Biochemist: The site on this Verrucomicrobiota anti-sigma factor antagonist is a largely helical surface that mixes oily side chains with polar and charged ones. How does a binder cover the first kind while satisfying the second?

The target is: MSGQRAQLLLHFREMSLPNPPKVLVLQGEIDLHVSSNVGASLAKIIDQQPSRQIVNLREVSYIDSSGLAALITAAKNVEDYGGRLMLTGVAENVRTILENAHLIEFFSVFPHVDAALAAT

The starting minibinder, our first working design, is: MLSEEEKELERRRELYAYFQSEMKSFRERLERKRERKDRGLLSEEEEREFQRDQRWFAALQRLFEKAFGLGERREGRDLEFLFAE

In silico complex, binder last:
């Protein structure tokens, strides 16, 4: 195979591969006002259909029902095109909230971004 | 300037509108998949996605019910948690 054909096949395969992962970093307390911004940011990124939408919660100290609803909506929208929404850096208190709401099983949770990127 | 109580009431109204919008959008998408399922047009993978979507909608519905009661006002500020056991 000539070098031009190899380059063309490589470019075609990269164009047909799932879109690269994206990371959204959140911080602080996620209440309704912040959740609107989170939802808007996720929707904008999700328009690019990342194969993995990673939401890094390492700096998130609290999340209320509006923040969880935004994550639910984003997860569903990512799944509509075959992607996966992943949570990283989930602190103990936030993890407890997710477990008590029976939402932990709906999200893929990893200790940090590198682990989410390494997973399939 | 709004008092803390007035600010909280305003946040609750905004939260309610947010949930109503999200649930309406989610329900419409789910109903479209339901129609395709009823006509036998879903692949096995799409069928699994439909079941997962139903669970996500139930989760959102539960979150809404906990935040605003089961159609009643219990806690004036259910801005924090869902808590289902």
């Amino acid at each position: 195979m000539s070098g031009q054909r190899a380059q063309l096949l490589l470019h075609f395969r990269e164009m047909s591969l799932p879109n690269p992962p994206k990371v959204l970093v959140l911080q602080g307390e996620i209440d309704l006002h912040v959740s609107s911004n989170v939802g808007a940011s996720l929707a904008k990124i999700i328009d690019q259909q990342p194969s993995r939408q990673i939401v890094n919660l390492r700096e998130v100290s609290y999340i209320d029902s509006s923040g969880l609803a935004a994550l639910i909506t984003a997860a569903k929208n990512v799944e509509d095109y075959g992607g996966r929404l992943m949570l990283t850096g989930v602190a103990e208190n936030v993890r407890t909230i997710l477990e008590n709401a029976h939402l932990i099983e709906f999200f893929s949770v990893f200790p940090h971004v590198d682990a989410a990127l390494a997973a399939t | 300037m709004l008092s803390e109580e007035e600010k909280e009431l305003e946040r609750r109204r905004e939260l309610y509108a947010y949930f109503q919008s999200e649930m309406k959008s989610f329900r419409e998408r789910l109903e479209r998949k339901r129609e395709r399922k009823d006509r036998g047009l879903l692949s096995e993978e799409e069928e699994r996605e439909f079941q997962r979507d139903q669970r996500w909608f139930a989760a959102l519905q539960r979150l809404f019910e906990k935040a605003f009661g089961l159609g009643e006002r219990r806690e004036g500020r259910d801005l924090e948690f869902l808590f289902a056991e």

Structural biologist: We can judge each variant against the working design of the moment. All structures and binding effects here are computed estimates that await experimental confirmation.

Biochemist: Take binder arginine 52 to glutamate and leucine 79 to tyrosine. Arg52, in helix 2, rests against target Glu79; the binder's Leu79, in helix 3, has no steady partner. Worth it?

Structural biologist: Probably not; binding is predicted to fall. No reliable bound arrangement emerges. Repulsion from target Glu79 is plausible, but the two replacements cannot be separated.

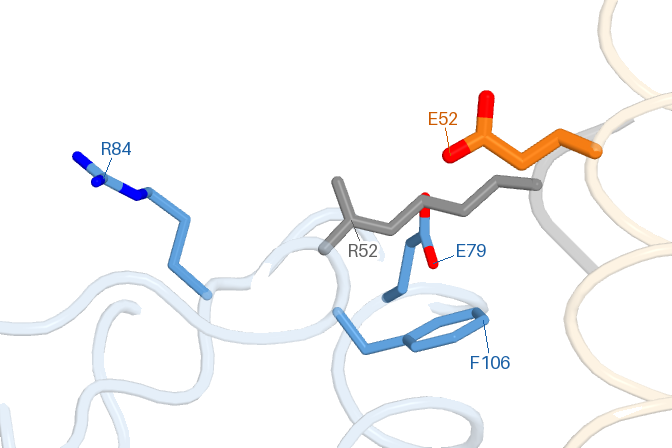
Arginine 52 to glutamate beside target Glu79, Arg84 and Phe106, with the old side chain gray, the new orange and target residues blue. Throughout, dashed lines are the polar contacts of just the one model drawn; the discussion ignores those that don't recur across predictions.

Biochemist: With alanine 67 to leucine and alanine 84 to asparagine, does it bind less or more avidly? Ala67, in helix 2, grazes target Ser65; Ala84, in a loop, makes no lasting contact.

Structural biologist: Less avidly, by prediction, and its placement is uncertain. Leucine may crowd Ser65, though the asparagine could contribute.

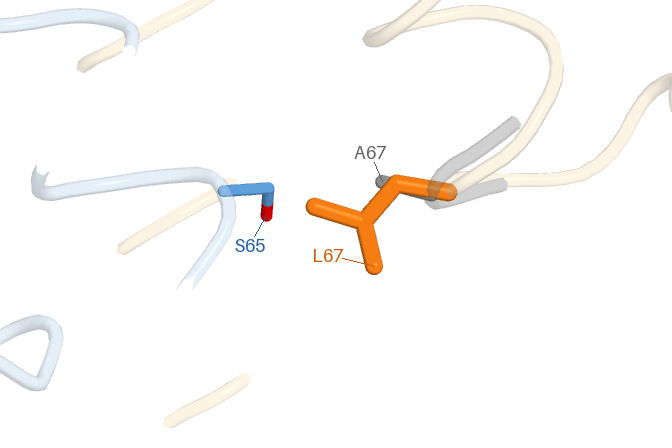
Alanine 67 to leucine near target Ser65, with the variant overlaid on the earlier pose.

Biochemist: Any binding penalty from leucine 60 to lysine with phenylalanine 83 to leucine? Leu60, in helix 2, touches target Ala69; Phe83, in helix 3, has no stable contact.

Structural biologist: None predicted, and no bonus either, so neither is kept. Lys60 lies against target Ile72 and hydrogen-bonds to Thr73, while Leu83 stays unengaged. Lysine's flexible hydrocarbon stem may stand in for leucine.

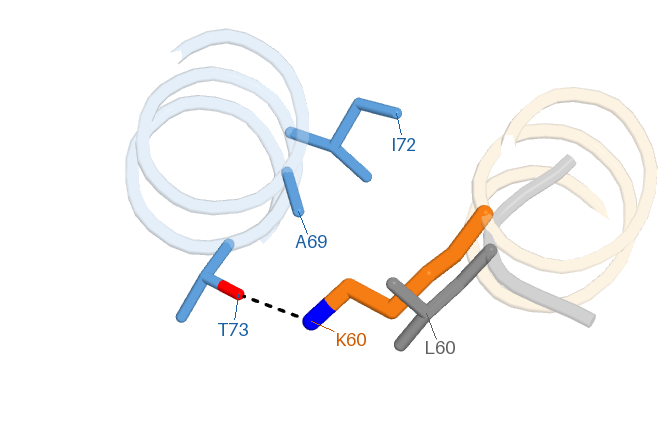
Leucine 60 to lysine, with target Ala69, Ile72 and Thr73.

Biochemist: If we change that leucine 60 to tryptophan, and leucine 15 to isoleucine, do we lose affinity? Leu15, in helix 1, meets target Leu32 and Ser66.

Structural biologist: Yes, predicted affinity falls, and no dependable complex is modelled. The rigid indole may be too bulky, or isoleucine's branching may suit the helix less well.

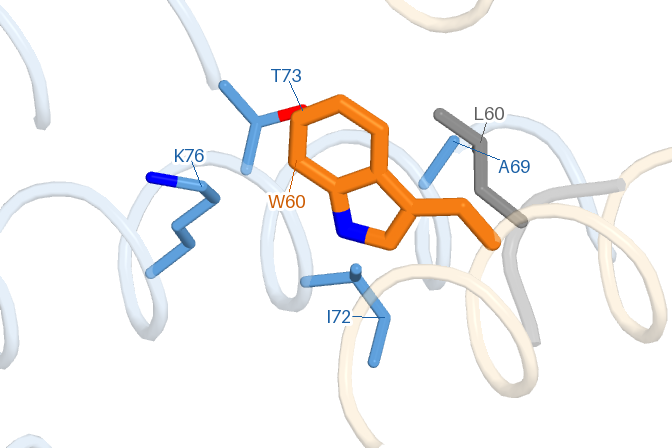
Leucine 60 to tryptophan, with target Ala69, Ile72, Thr73 and Lys76.

Biochemist: What's the likely effect of phenylalanine 19 to tyrosine alone? This helix 1 ring sits against target Ser65 and Ala69.

Structural biologist: A predicted loss in binding. The new contacts are uncertain, but the only addition is a hydroxyl, suggesting that this spot tolerates extra length or polarity poorly.

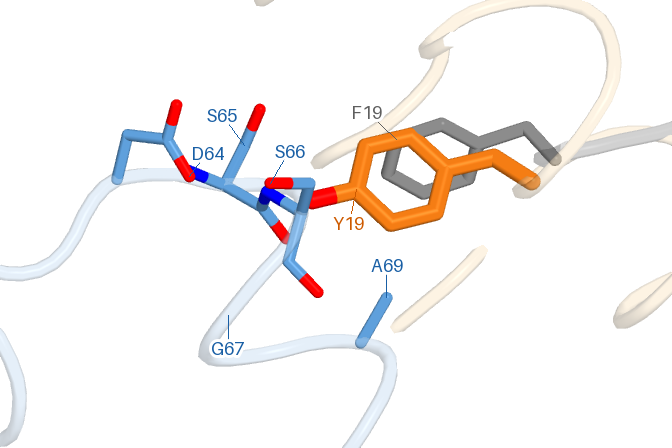
Phenylalanine 19 to tyrosine, overlaid on the earlier pose near target Asp64, Ser65, Ser66 and Ala69.

Biochemist: I'm thinking about arginine 52 to lysine and arginine 62 to threonine, both in helix 2. Arg52 contacts target Glu79; Arg62 brushes target Ala101 and His102. Worth it?

Structural biologist: Probably not; weaker binding is expected, with no convincing docking. Lysine keeps the charge, so arginine's shape may matter, or threonine may weaken the helix.

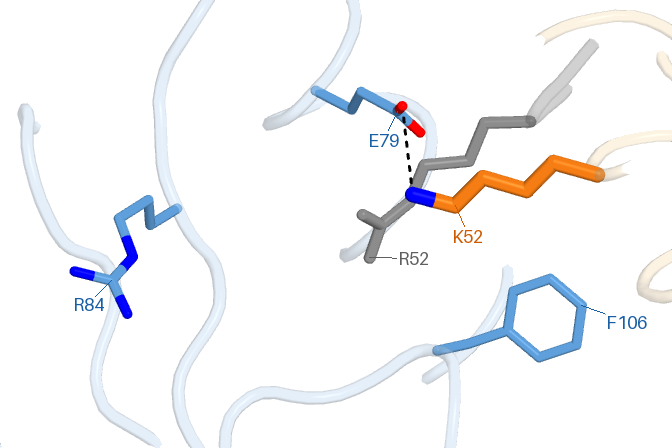
Arginine 52 to lysine, with target Glu79, Arg84 and Phe106.

Biochemist: Do glutamate 80 to arginine and glutamate 85 to glutamine make it bind less or more avidly? Glu80, in helix 3, lacks a steady partner; the terminal Glu85 skims target Asn100.

Structural biologist: About equally avidly, as modelled, so the working design stays. Neither new residue holds the target, which probably explains it, although binder Arg62 now settles against target His102.

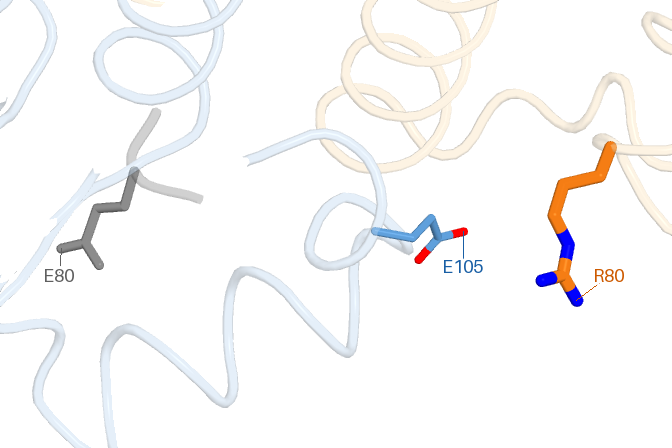
Glutamate 80 to arginine and target Glu105, with the old binder overlaid on the new pose.

Biochemist: Any penalty from leucine 63 to serine? From helix 2, Leu63 nestles among target Ser65, Leu68, Ala69 and Ile72.

Structural biologist: Yes, a computed penalty, and the binder cannot be placed with confidence. Small, polar serine presumably leaves that largely nonpolar patch uncovered.

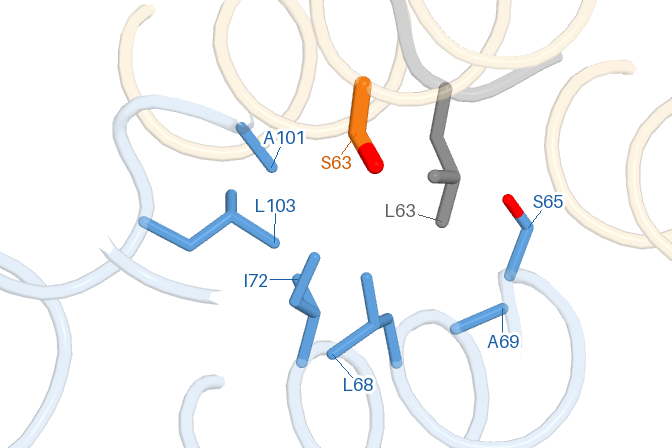
Leucine 63 to serine, with target Ser65, Leu68, Ala69 and Ile72.

Biochemist: Do we lose affinity with tryptophan 56 to glutamine and leucine 79 to threonine? Trp56, in helix 2, covers target Ile72, Ala75, Phe106 and Phe107 and hydrogen-bonds to Glu79. Binder Leu79 has no regular contact.

Structural biologist: Yes, affinity is expected to fall. No trustworthy complex emerges. Losing hydrophobic cover at 56 is a likely cause, though threonine might also disturb helix 3.

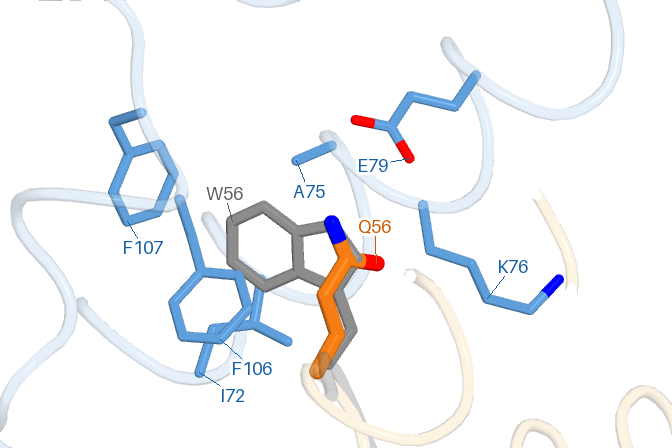
Tryptophan 56 to glutamine, overlaid on the earlier pose near target Ile72, Ala75, Glu79, Phe106 and Phe107.

Biochemist: What's the likely effect of glutamate 22 to glutamine with glutamate 49 to glutamine? Glu22, in helix 1, touches and hydrogen-bonds to target Thr73; Glu49, in helix 2, has no steady partner.

Structural biologist: A predicted gain in binding, so both enter the working design. Gln22 keeps the hydrogen bond, and Gln49 just reaches target Asp80. Shedding negative charge may ease repulsion from target Glu79 and Asp80, but neither replacement can be credited alone.

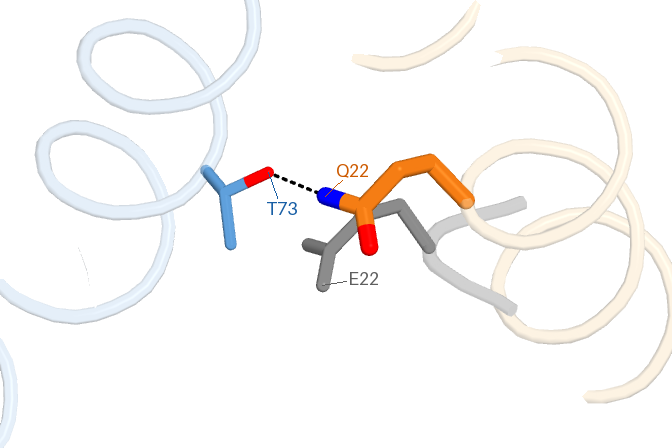
Glutamate 22 to glutamine, with target Thr73.

Biochemist: Is tryptophan 56 to leucine with lysine 66 to isoleucine worth it? Trp56 now contacts target Ile72, Ala75, Lys76, Glu79 and Phe106, keeping its hydrogen bond. Lys66, in helix 2, grazes target Asn100 and Ala101.

Structural biologist: Probably not; binding is predicted to drop. Leu56 retains Ile72, Lys76 and Phe106 but loses Ala75 and Glu79. Ile66 makes no lasting contact, while binder Arg52 gains target Phe106. Either replacement could be responsible.

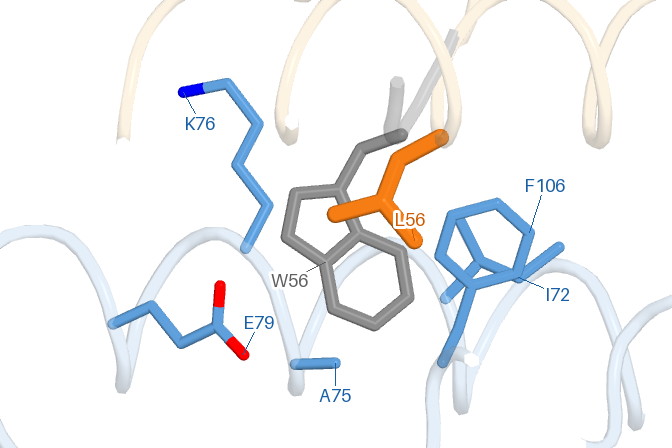
Tryptophan 56 to leucine, with target Ile72, Ala75, Lys76, Glu79 and Phe106.

Biochemist: Suppose tryptophan 56 to leucine comes with phenylalanine 19 to leucine. Trp56 has those same partners, and Phe19 rests on target Ser65 and Ala69. Does that bind less or more avidly than the working design?

Structural biologist: Far more avidly, by prediction, and both are carried forward. Leu19 meets target Ala69, Leu56 meets target Ile72 and Phe106, and the binder shifts position. Its Glu8 now touches and hydrogen-bonds to target His33, and its Arg12 reaches target Leu32. Binder Leu15 leaves target Ser66, binder Tyr18 leaves Leu32, and Gln22 loses its hydrogen bond to target Thr73.

The smaller side chains may let the helices seat differently. Leu56 also appears in a variant predicted to be weaker, so its value may depend on its companions.

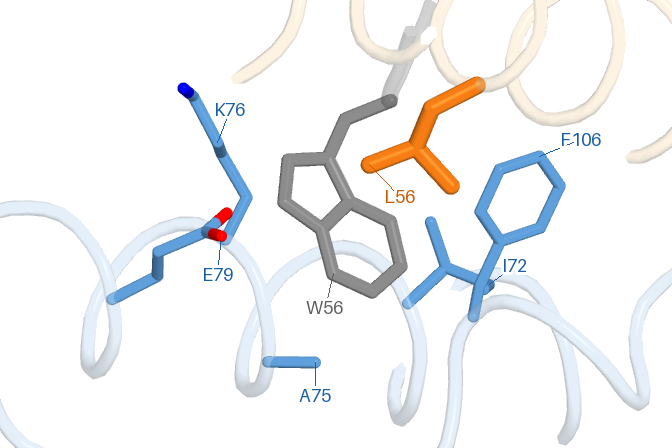
Tryptophan 56 to leucine in this pairing, with target Ile72, Ala75, Lys76, Glu79 and Phe106.

Biochemist: Any binding penalty from alanine 59 to isoleucine? Ala59, in helix 2, only brushes target Leu103.

Structural biologist: None; it's a predicted bonus, and joins the working design. Ile59 fits against target His102, Leu103 and Phe106, probably filling space that alanine leaves empty. Binder Arg11 gains a backbone hydrogen bond with target Ser36 and binder Ala67 settles on target Ser65, while binder Leu63 loses target Ala69.

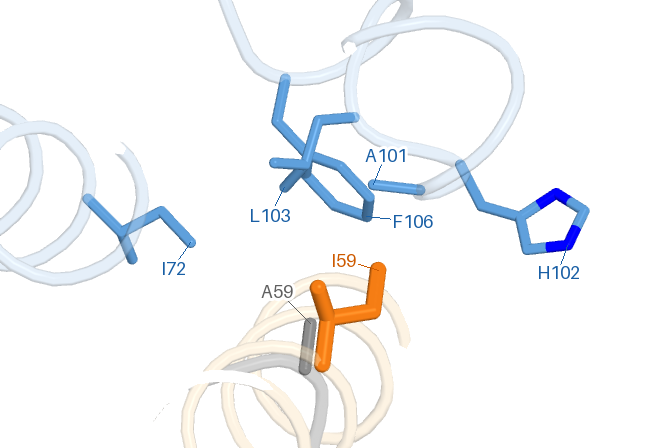
Alanine 59 to isoleucine, with target Ile72, Ala101, His102, Leu103 and Phe106.

Biochemist: If we change tyrosine 18 to phenylalanine, do we lose affinity? Tyr18, in helix 1, now lies on target Ala43.

Structural biologist: No, computed affinity is roughly kept, but the working design retains tyrosine. Phe18 touches target Gly39 and Ala43, and binder Arg11 loses its backbone bond. The hydroxyl seems dispensable.

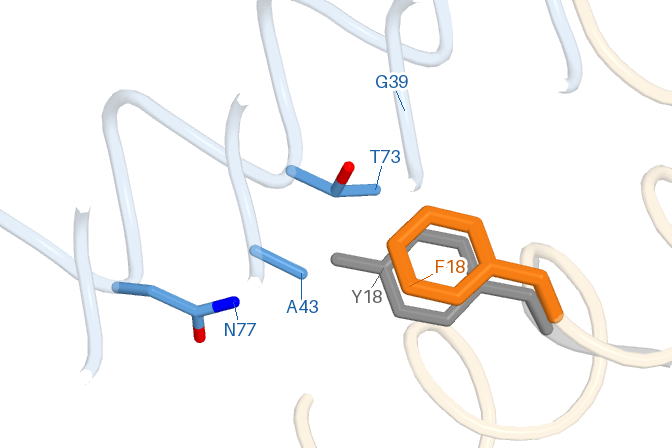
Tyrosine 18 to phenylalanine, with target Gly39, Ala43, Thr73 and Asn77.

Biochemist: What's the likely effect of glutamate 14 to alanine? Glu14, in helix 1, skims target Ser36.

Structural biologist: No real change is predicted, so it isn't adopted. Ala14 has no steady contact, and Arg11's backbone bond again disappears, suggesting that neither interaction contributes much.

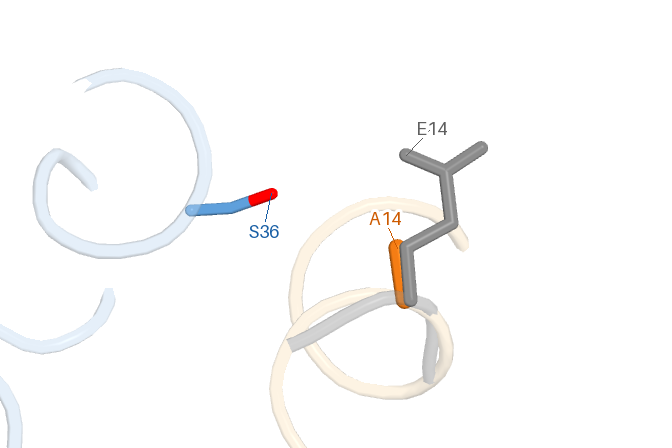
Glutamate 14 to alanine, with target Ser36.

Biochemist: Consider aspartate 53 to glutamine. Asp53, in helix 2, forms a salt bridge with target Lys76 but sits near the like charge of target Glu79. Worth it?

Structural biologist: Not for binding; little change is expected, and aspartate stays. Gln53 only grazes Lys76. Losing an attraction and a repulsion together may roughly cancel.

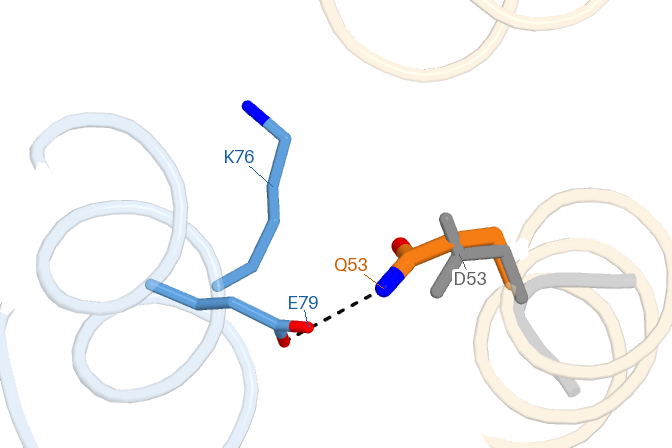
Aspartate 53 to glutamine, with target Lys76 and Glu79.

Biochemist: Which design comes out best overall?

Structural biologist: The one carrying Leu19, Gln22, Gln49, Leu56 and Ile59. Its predicted binding is far better than the start's, and its interface is confidently modelled.

Its sequence is: MLSEEEKELERRRELYAYLQSQMKSFRERLERKRERKDRGLLSEEEERQFQRDQRLFAILQRLFEKAFGLGERREGRDLEFLFAE

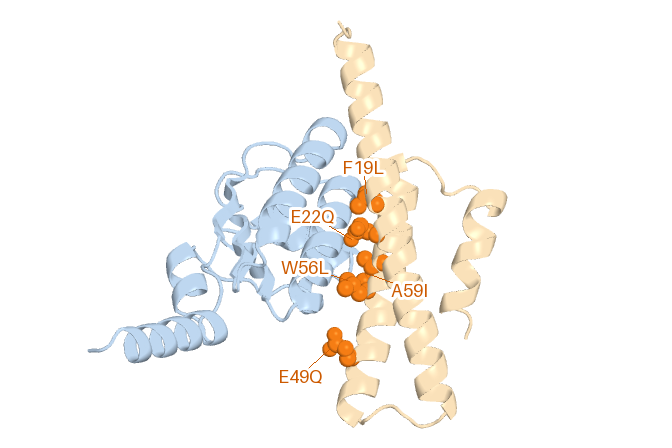
The whole final complex, with the target pale blue, the binder pale orange and side chains that differ from the start as orange spheres.

Biochemist: So what does this target want from a binder?

Structural biologist: The predictions favor an aliphatic center. Binder Leu56 and Ile59 together cover target Ile72, His102, Leu103 and Phe106. Binder Leu60 and Leu63 continue across target Ser65, Leu68, Ala69 and Ile72, although lysine is tolerated at 60 in the starting design. Binder Leu19 sits on target Ala69 and Thr73, and is supported only as a pair with Leu56.

Around that center they favor polar partners, including the glutamine pair at binder 22 and 49. In the final model, binder Glu8 and Gln22 hydrogen-bond to target His33 and Asn77, while binder Arg29, Asp53 and Arg55 form salt bridges with target Asp80, Lys76 and Glu105, respectively.

They argue against tyrosine at binder 19 and serine at 63. More tentatively, because each comes with another replacement, they disfavor glutamine at 56, tryptophan at 60, leucine at 67 and giving up Arg52.